Redesigning an antibody Fv against the Cactin C-terminal domain

The target, Splicing factor Cactin C-terminal domain-containing protein: MGELEKEEEMIKGESKKGMGENEEKFNEEVNLDKKYAWNNKYKPRKPKYFNRVHTGYEWNKYNQTHYDHDNPPPKTVQGYKFNIFYPDLIDKSKAPGFKIQKTDNPDVCILRFVAGPPYEDIAFKIVNREWEHSHKKGFKCTFERGIFHLWVNFKRMRYRR

The starting Fv: VH: QVQLVQSGAEVKKPGSSVKVSCKASGGDFDDYDESWVRQAPGQGLEYLGYISPLISLKRYNQKFKGRVTITADKSTSTAYMELSSLRSEDTAVYYCARIDEVIGAGEEEDYWGQGTMVTVSS VL: DVVMTQSPLSLPVTLGQPASISCRSSQSLDESLFGNSPYWFQQRPGQSPRRLIYKISNRDSGVPDRFSGSGSGTDFTLKISRVEAEDVGVYYCMQSSFNSDTFGQGTKLEIK

The two are predicted to dock like this:
Amino acid sequence: MGELEKEEEMIKGESKKGMGENEEKFNEEVNLDKKYAWNNKYKPRKPKYFNRVHTGYEWNKYNQTHYDHDNPPPKTVQGYKFNIFYPDLIDKSKAPGFKIQKTDNPDVCILRFVAGPPYEDIAFKIVNREWEHSHKKGFKCTFERGIFHLWVNFKRMRYRR
Amino acid sequence: QVQLVQSGAEVKKPGSSVKVSCKASGGDFDDYDESWVRQAPGQGLEYLGYISPLISLKRYNQKFKGRVTITADKSTSTAYMELSSLRSEDTAVYYCARIDEVIGAGEEEDYWGQGTMVTVSS
Amino acid sequence: DVVMTQSPLSLPVTLGQPASISCRSSQSLDESLFGNSPYWFQQRPGQSPRRLIYKISNRDSGVPDRFSGSGSGTDFTLKISRVEAEDVGVYYCMQSSFNSDTFGQGTKLEIK
């Protein structure tokens, strides 16, 4: 009861930050078939979240010579902003983490967030591209006031072959 | 510490099936993909397939064309590999292994079962 | 499928000398977040295999620093700076793809 109200207030807080140009809500959640050893002490539940995906044109050398503003290349996913809400995390001394796993599709992978009781793991299907890890290029990985932030932009694709 | 313990050696006739078990202890069973690899006597390693119990994902080497089935039982932390329509060429040591990278997992180690000898003879 | 081709298949080496094993993939390996970059395995006589190197050049925990991996594109190399007696065995490269893993044929390292 009070747990849902906290999470709804966090969702409202994140949504008030608005959407950037070419950003959308991102809800490509993947079901996990996982049992939790602590289930006898705490009822497992999924965290709430407010995630964004951003798209844009990749203006690499090839595309600069073949496209222009009036005839742009196809849009691609350029990155994600994950905001996962853990207001009732039992052990606040450990920040939540994440793990990435392969799938049967080489273009996608599974990004799984792991925090601990009472929260289940939560996972999303994401584009399988390398991340920029520089804060100057928008990378953020922080846990503040019960919100885990993982903000990533993809590295620029190289032309090969 | 993670350990993978496999079922014992088996002797099978051509045309039958074998089911090898791989029980995991230590660590979280759901955090790992389980791979299966075989080695015929005096030969190299050959990949059979894997299972990701967490996301209910399975993949098989197409060489085996539906003869291999990989399953997992989370309640017992046990993976299984079944190979059907056995031939003499299937005589090999069969391994379960956790050999795939898990990004975010910290220090990297692999884990292998002890191997299960499967002998196919008439 | 990606084919991994090792050379040499038999490698006699004098104790204390360097050794080098080549692995070539049939197509360029991707620069993805969760990619198919090659791994290297060692199998000592009578033992299960053991991973030495993941993602081209990263040593697994507990692997001696005399082992190193390098390469890019289609060409990859495992080097042993000074071969020791316990290095006898068969070495495999492997690519880990999203659909299947494929091993090289193996390189048997022996002390001459």

Binder residues carry the label VH or VL, unlabelled residues are the target's, and numbering runs sequentially along each chain. All structures and binding outcomes here are computed, not measured.

At the starting site, VH aspartates pair with Lys34 and Arg112, CDR-H2 leucines rest on the loops around Leu32 and Thr103, and CDR-H3 touches the strand residue Ile100. The VL loops cover Lys102, Pro106 and the stretch from Asn128 to Trp131. Each mutant is built on, and compared with, the best design so far, called the parent sequence.

The first mutant is VL p.Ser32Asn/p.Gly35Thr, in CDR-L1. The serine grazes Asn128 and Glu130, and the glycine has no lasting contact. Taken together, the changes are predicted to favor binding, and both are kept. The new residues only brush Asn128, but VL Phe34 now reaches Cys109, suggesting a better-seated loop.

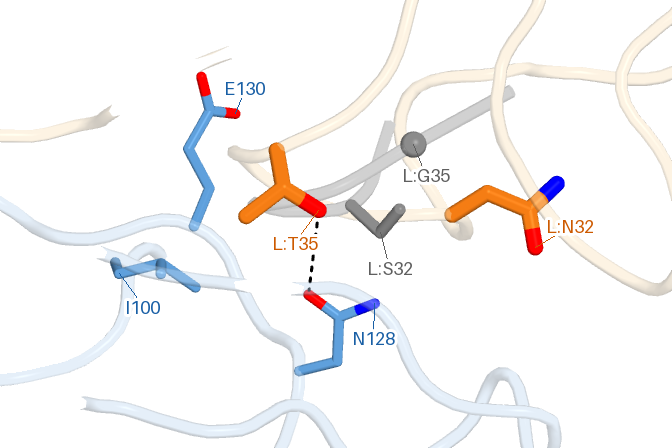
VL p.Ser32Asn/p.Gly35Thr near Asn128 and Glu130, with old side chains gray, new ones orange and target residues blue. The close-ups each come from a single predicted structure, whose polar contacts are dashed; some don't hold up in repeat predictions, and the text doesn't count them.

VH p.Arg59His with VL p.Asp30Glu replaces an arginine hydrogen-bonded to the Thr103 backbone and an aspartate paired with Arg160. This mutant is expected to bind less avidly than the parent sequence. Both interactions disappear and the Fv shifts; histidine probably lacks arginine's reach.

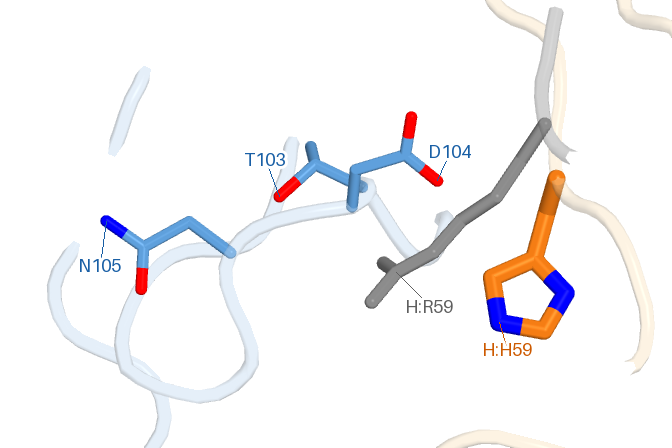
VH p.Arg59His near Thr103 and Asp104.

VL p.Asp30Pro/p.Leu33Asp alters the same aspartate and a leucine lying against Arg129. Predicted binding deteriorates. The proline makes no stable contact, and VL Asp33 sits near Glu130, where like charges probably repel.

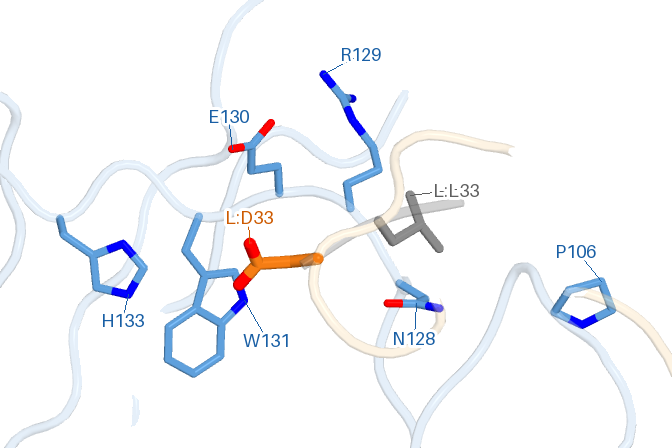
VL p.Leu33Asp near Arg129 and Glu130.

VH p.Ile103Pro with VL p.Leu33Ser replaces hydrophobic side chains touching Ile100 and Arg129, respectively. In the model, the pair disfavors binding. The serine meets Asn128, but the proline disengages and VH Val102 leaves Lys99, suggesting that proline fits poorly along this strand.

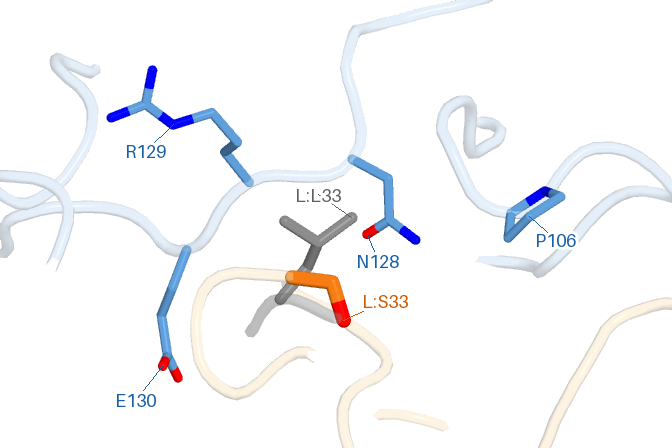
VL p.Leu33Ser near Asn128 and Arg129.

In VH p.Arg59Lys/p.Ile103Leu with VL p.Phe98Glu, the old residues contact Thr103, Ile100 and Pro106, in that order. Weaker binding is expected. Lysine keeps the Thr103 bond, leucine forms a backbone bond with Phe98, and glutamate still touches Pro106. A carboxylate may cover that proline less well than an aromatic ring does.

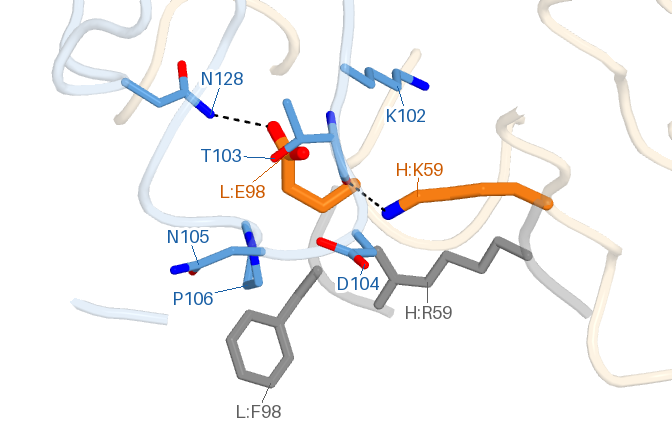
VL p.Phe98Glu and VH p.Arg59Lys near Thr103 and Pro106.

VH p.Asp28Ser/p.Val102Ala with VL p.Asp30Asn replaces aspartates paired with Lys34 and Arg160, and a valine against Lys99. Computed binding declines versus the parent sequence. Both salt bridges and the valine's packing vanish, and any of these losses could be responsible.

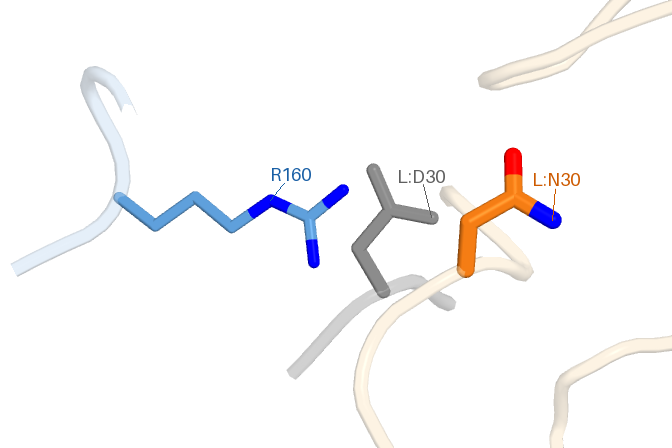
VL p.Asp30Asn near Arg160.

Next comes VH p.Leu57Ile with VL p.Glu31Pro/p.Phe34Pro. The leucine touches Thr103 and Asp104, the glutamate grazes Arg158 and Arg160, and the phenylalanine lies among Ile100, Cys109, Asn128 and Trp131. Together, the changes are predicted to disfavor binding. Isoleucine retains only Thr103, VL Pro31 meets Arg158, and VL Pro34 touches Asn128 and Arg129. Lost hydrophobic contact may be the cost in this setting.

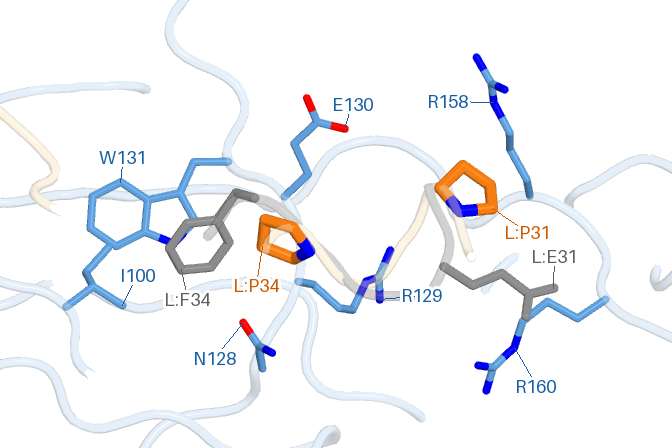
VL p.Glu31Pro/p.Phe34Pro near Ile100, Asn128 and Arg158.

VL p.Asp30Asn/p.Glu31Pro/p.Asn32Ser replaces the aspartate paired with Arg160 and two residues skimming Arg158, Arg160 and Asn128. This mutant is expected to bind much as the parent sequence does, and is not kept. The proline meets Glu130 and the serine Asn128, perhaps offsetting the lost salt bridge, which thus seems dispensable.

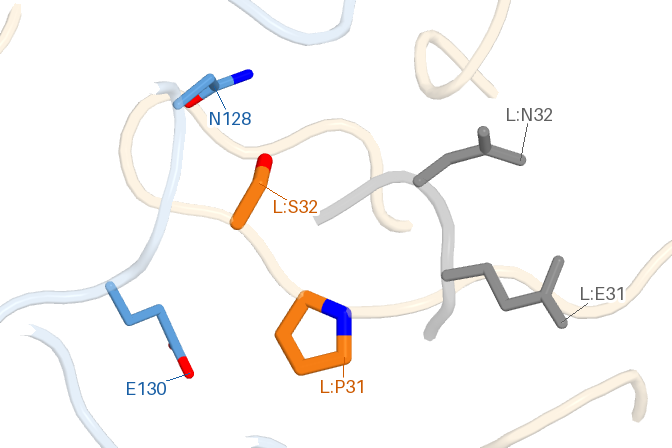
VL p.Glu31Pro/p.Asn32Ser near Asn128 and Glu130, with the old binder superimposed on the new pose.

In VL p.Ser28Ala/p.Leu33Phe/p.Phe98Ile, the serine grazes Arg160, while the leucine and phenylalanine rest on Arg129 and Pro106. Predicted binding holds steady, and the parent sequence stands. These contacts persist and VL Phe33 adds Ile100, so both packing positions seem to accept other large hydrophobic residues.

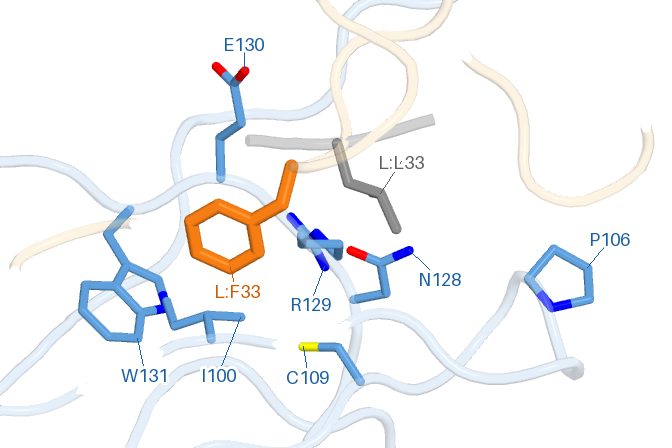
VL p.Leu33Phe near Ile100 and Arg129.

VH p.Val102Ile with VL p.Glu31Pro/p.Phe34Pro enlarges the valine on Lys99 and again replaces the glutamate near Arg158 and the phenylalanine on Cys109. The combination is computed to disfavor binding. Isoleucine spans Gly97 to Lys99, and VL Pro34 touches Ile100, Asn128 and Trp131. However, the Fv shifts and loses VH hydrogen bonds to Asp33 and Lys35, which may outweigh the added packing.

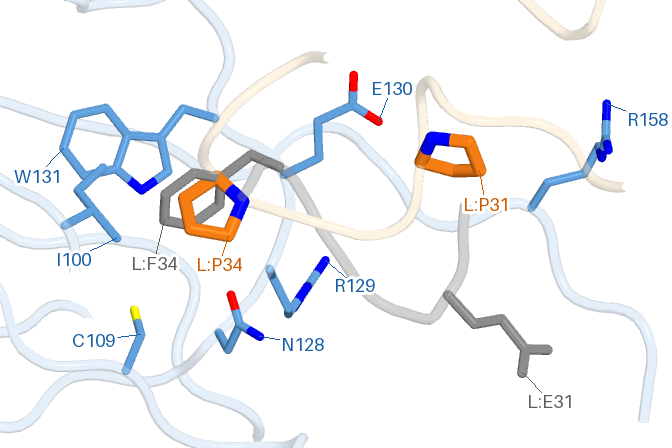
VL p.Glu31Pro/p.Phe34Pro near Ile100, Glu130 and Trp131.

VH p.Pro53Asn/p.Val102Tyr changes a CDR-H2 proline brushing Asp33 and the valine on Lys99. The mutant is predicted to bind less avidly. Asparagine still brushes Asp33 and tyrosine extends from Lys99 to Gln101, so the contacts offer no clear explanation.

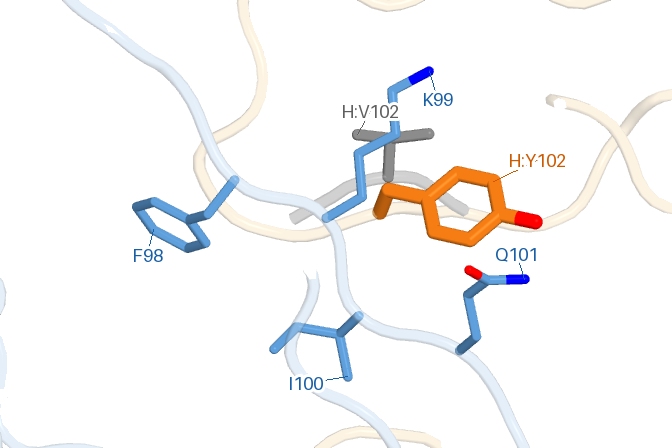
VH p.Val102Tyr near Lys99, Ile100 and Gln101.

VH p.Asp33Glu/p.Ala105Arg with VL p.Asp101Thr replaces aspartates bonded to Gln101 and Lys102, and a CDR-H3 alanine with no lasting contact. Predicted binding improves, and this becomes the parent sequence. Glutamate and threonine make only glancing contacts, but arginine lies on Gly97 and hydrogen-bonds to the Ala115 backbone. Its long reach plausibly supplies a new anchor, though its effect is not isolated.

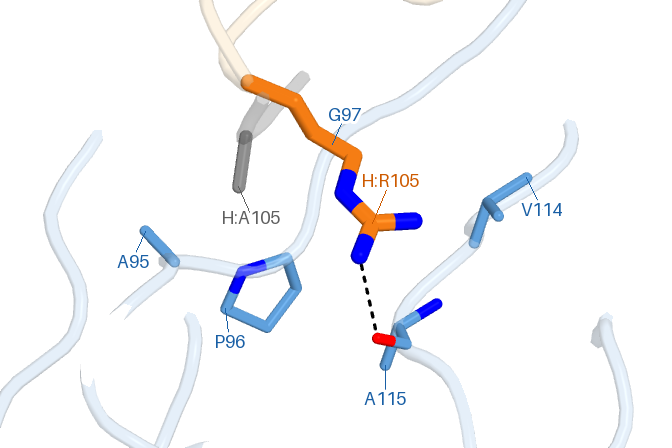
VH p.Ala105Arg near Gly97 and Ala115, with the old binder superimposed on the new pose.

In VH p.Val102Ile with VL p.Phe34Pro/p.Ser97Thr, the valine touches Gly97 and Phe98, the phenylalanine covers Ile100 to Lys102, Cys109 and Asn128, and the serine's backbone bonds to Lys102. Taken together, the changes are predicted to favor binding, and all are kept. Isoleucine adds Lys99 and Val114, proline sits among Ile100, Asn128 and Trp131, and threonine preserves the bond. Broader CDR-H3 packing may help. The same isoleucine and proline fare poorly alongside VL Pro31 in the earlier parent sequence, so their value apparently depends on context.

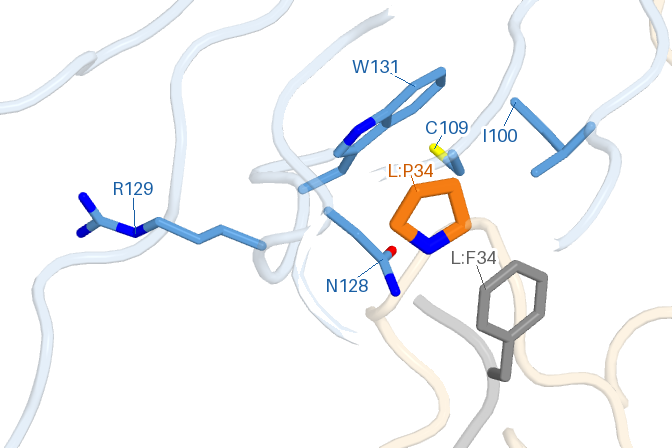
VL p.Phe34Pro near Ile100 and Trp131, with the old binder superimposed on the new pose.

VH p.Ile103Pro with VL p.Thr35Leu replaces an isoleucine now paired backbone to backbone with Phe98 and a threonine hydrogen-bonded to Asn128. This mutant is expected to bind far less avidly. Leucine touches Ile100 and Lys102, but both bonds are gone, probably because proline has no backbone NH and leucine no hydroxyl.

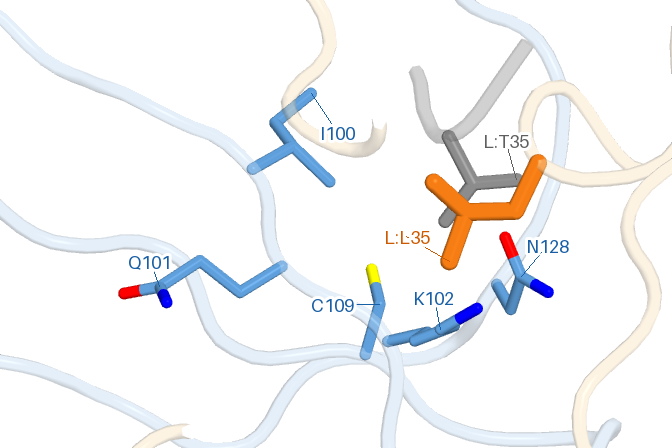
VL p.Thr35Leu near Ile100, Lys102 and Asn128.

VH p.Arg105His with VL p.Pro34Gly alters the arginine bonded to the Val114 and Ala115 backbone, and the proline against Ile100, Asn128 and Trp131. Modelled binding deteriorates sharply. Histidine turns to Lys94 and Ala95, glycine merely grazes Ile100, and VL Thr35 loses Asn128. Shorter reach and a looser CDR-L1 may both contribute.

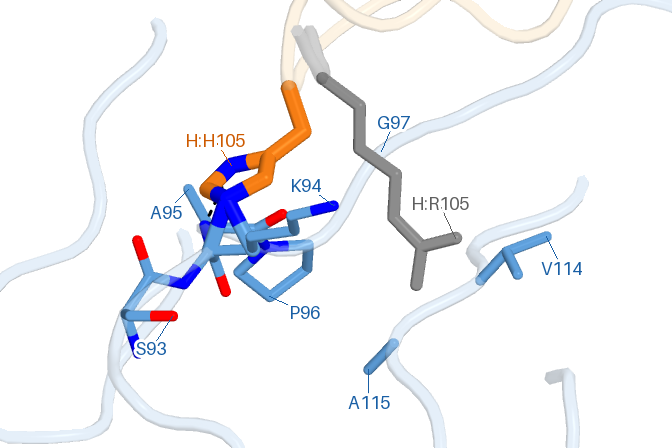
VH p.Arg105His near Lys94, Ala95 and Val114.

VH p.Asp100Glu/p.Arg105His with VL p.Pro34Met changes the same two residues and an aspartate paired with Lys99. The set is predicted to disfavor binding. Glutamate switches to Lys102, histidine bonds to the Phe98 backbone, and methionine packs broadly around Ile100 and Cys109. That packing may partly cushion the loss of the arginine.

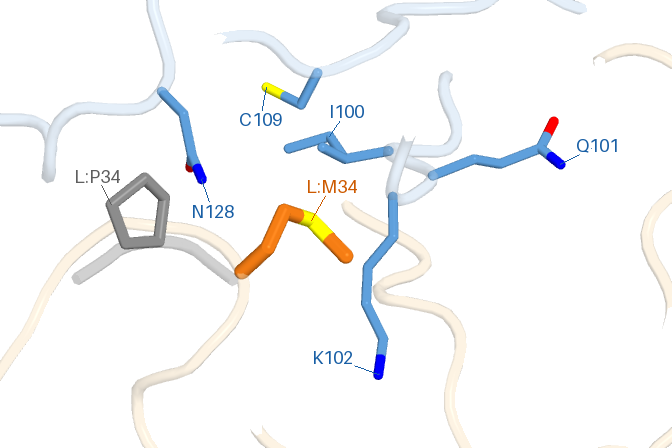
VL p.Pro34Met near Ile100 and Cys109, with the old binder superimposed on the new pose.

In VH p.Glu33Asp/p.Arg105Ala with VL p.Phe98His, the glutamate skims Lys99 and Gln101, the arginine holds Val114 and Ala115, and the phenylalanine covers Asp104 to Pro106. Much weaker binding is expected. Aspartate remains peripheral, alanine cannot make the arginine's bonds, and histidine keeps only Pro106. The latter two changes probably account for the decline.

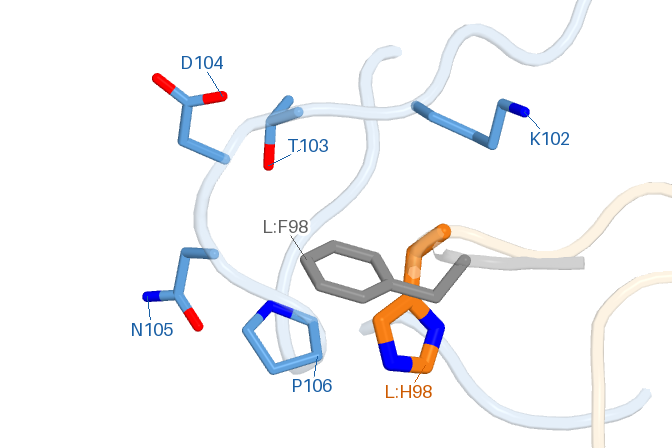
VL p.Phe98His near Asp104, Asn105 and Pro106.

The best design carries VH p.Asp33Glu/p.Val102Ile/p.Ala105Arg and VL p.Ser32Asn/p.Phe34Pro/p.Gly35Thr/p.Ser97Thr/p.Asp101Thr. It is predicted to bind far better than the starting Fv, with a confidently modelled interface.

Its sequence: VH: QVQLVQSGAEVKKPGSSVKVSCKASGGDFDDYEESWVRQAPGQGLEYLGYISPLISLKRYNQKFKGRVTITADKSTSTAYMELSSLRSEDTAVYYCARIDEIIGRGEEEDYWGQGTMVTVSS VL: DVVMTQSPLSLPVTLGQPASISCRSSQSLDENLPTNSPYWFQQRPGQSPRRLIYKISNRDSGVPDRFSGSGSGTDFTLKISRVEAEDVGVYYCMQSTFNSTTFGQGTKLEIK

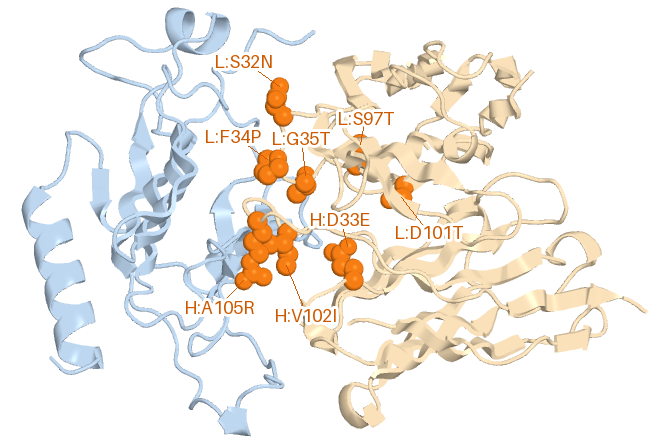
The final complex, with the target pale blue, the binder pale orange and side chains that differ from the start as orange spheres.

The predictions favor a CDR-H3 laid along the strand from Gly97 to Lys99: aspartate at VH 100 for Lys99, a branched hydrophobic residue at VH 102, an available backbone NH at VH 103, and arginine at VH 105 reaching the Val114 and Ala115 backbone. Acidic VH 28 and VH 31 meet the basic patch of Lys34 and Arg112, beside hydrophobic VH 54. On the other chain, they favor large hydrophobic residues at VL 33 and VL 98, a nonpolar ring at VL 34, and threonine at VL 35 bonding to Asn128.

They argue against proline at VH 103, shorter residues at VH 105, glycine at VL 34, and polar or acidic replacements at VL 33 and VL 98. Because every mutant combines changes, each preference remains an inference that may depend on neighboring residues.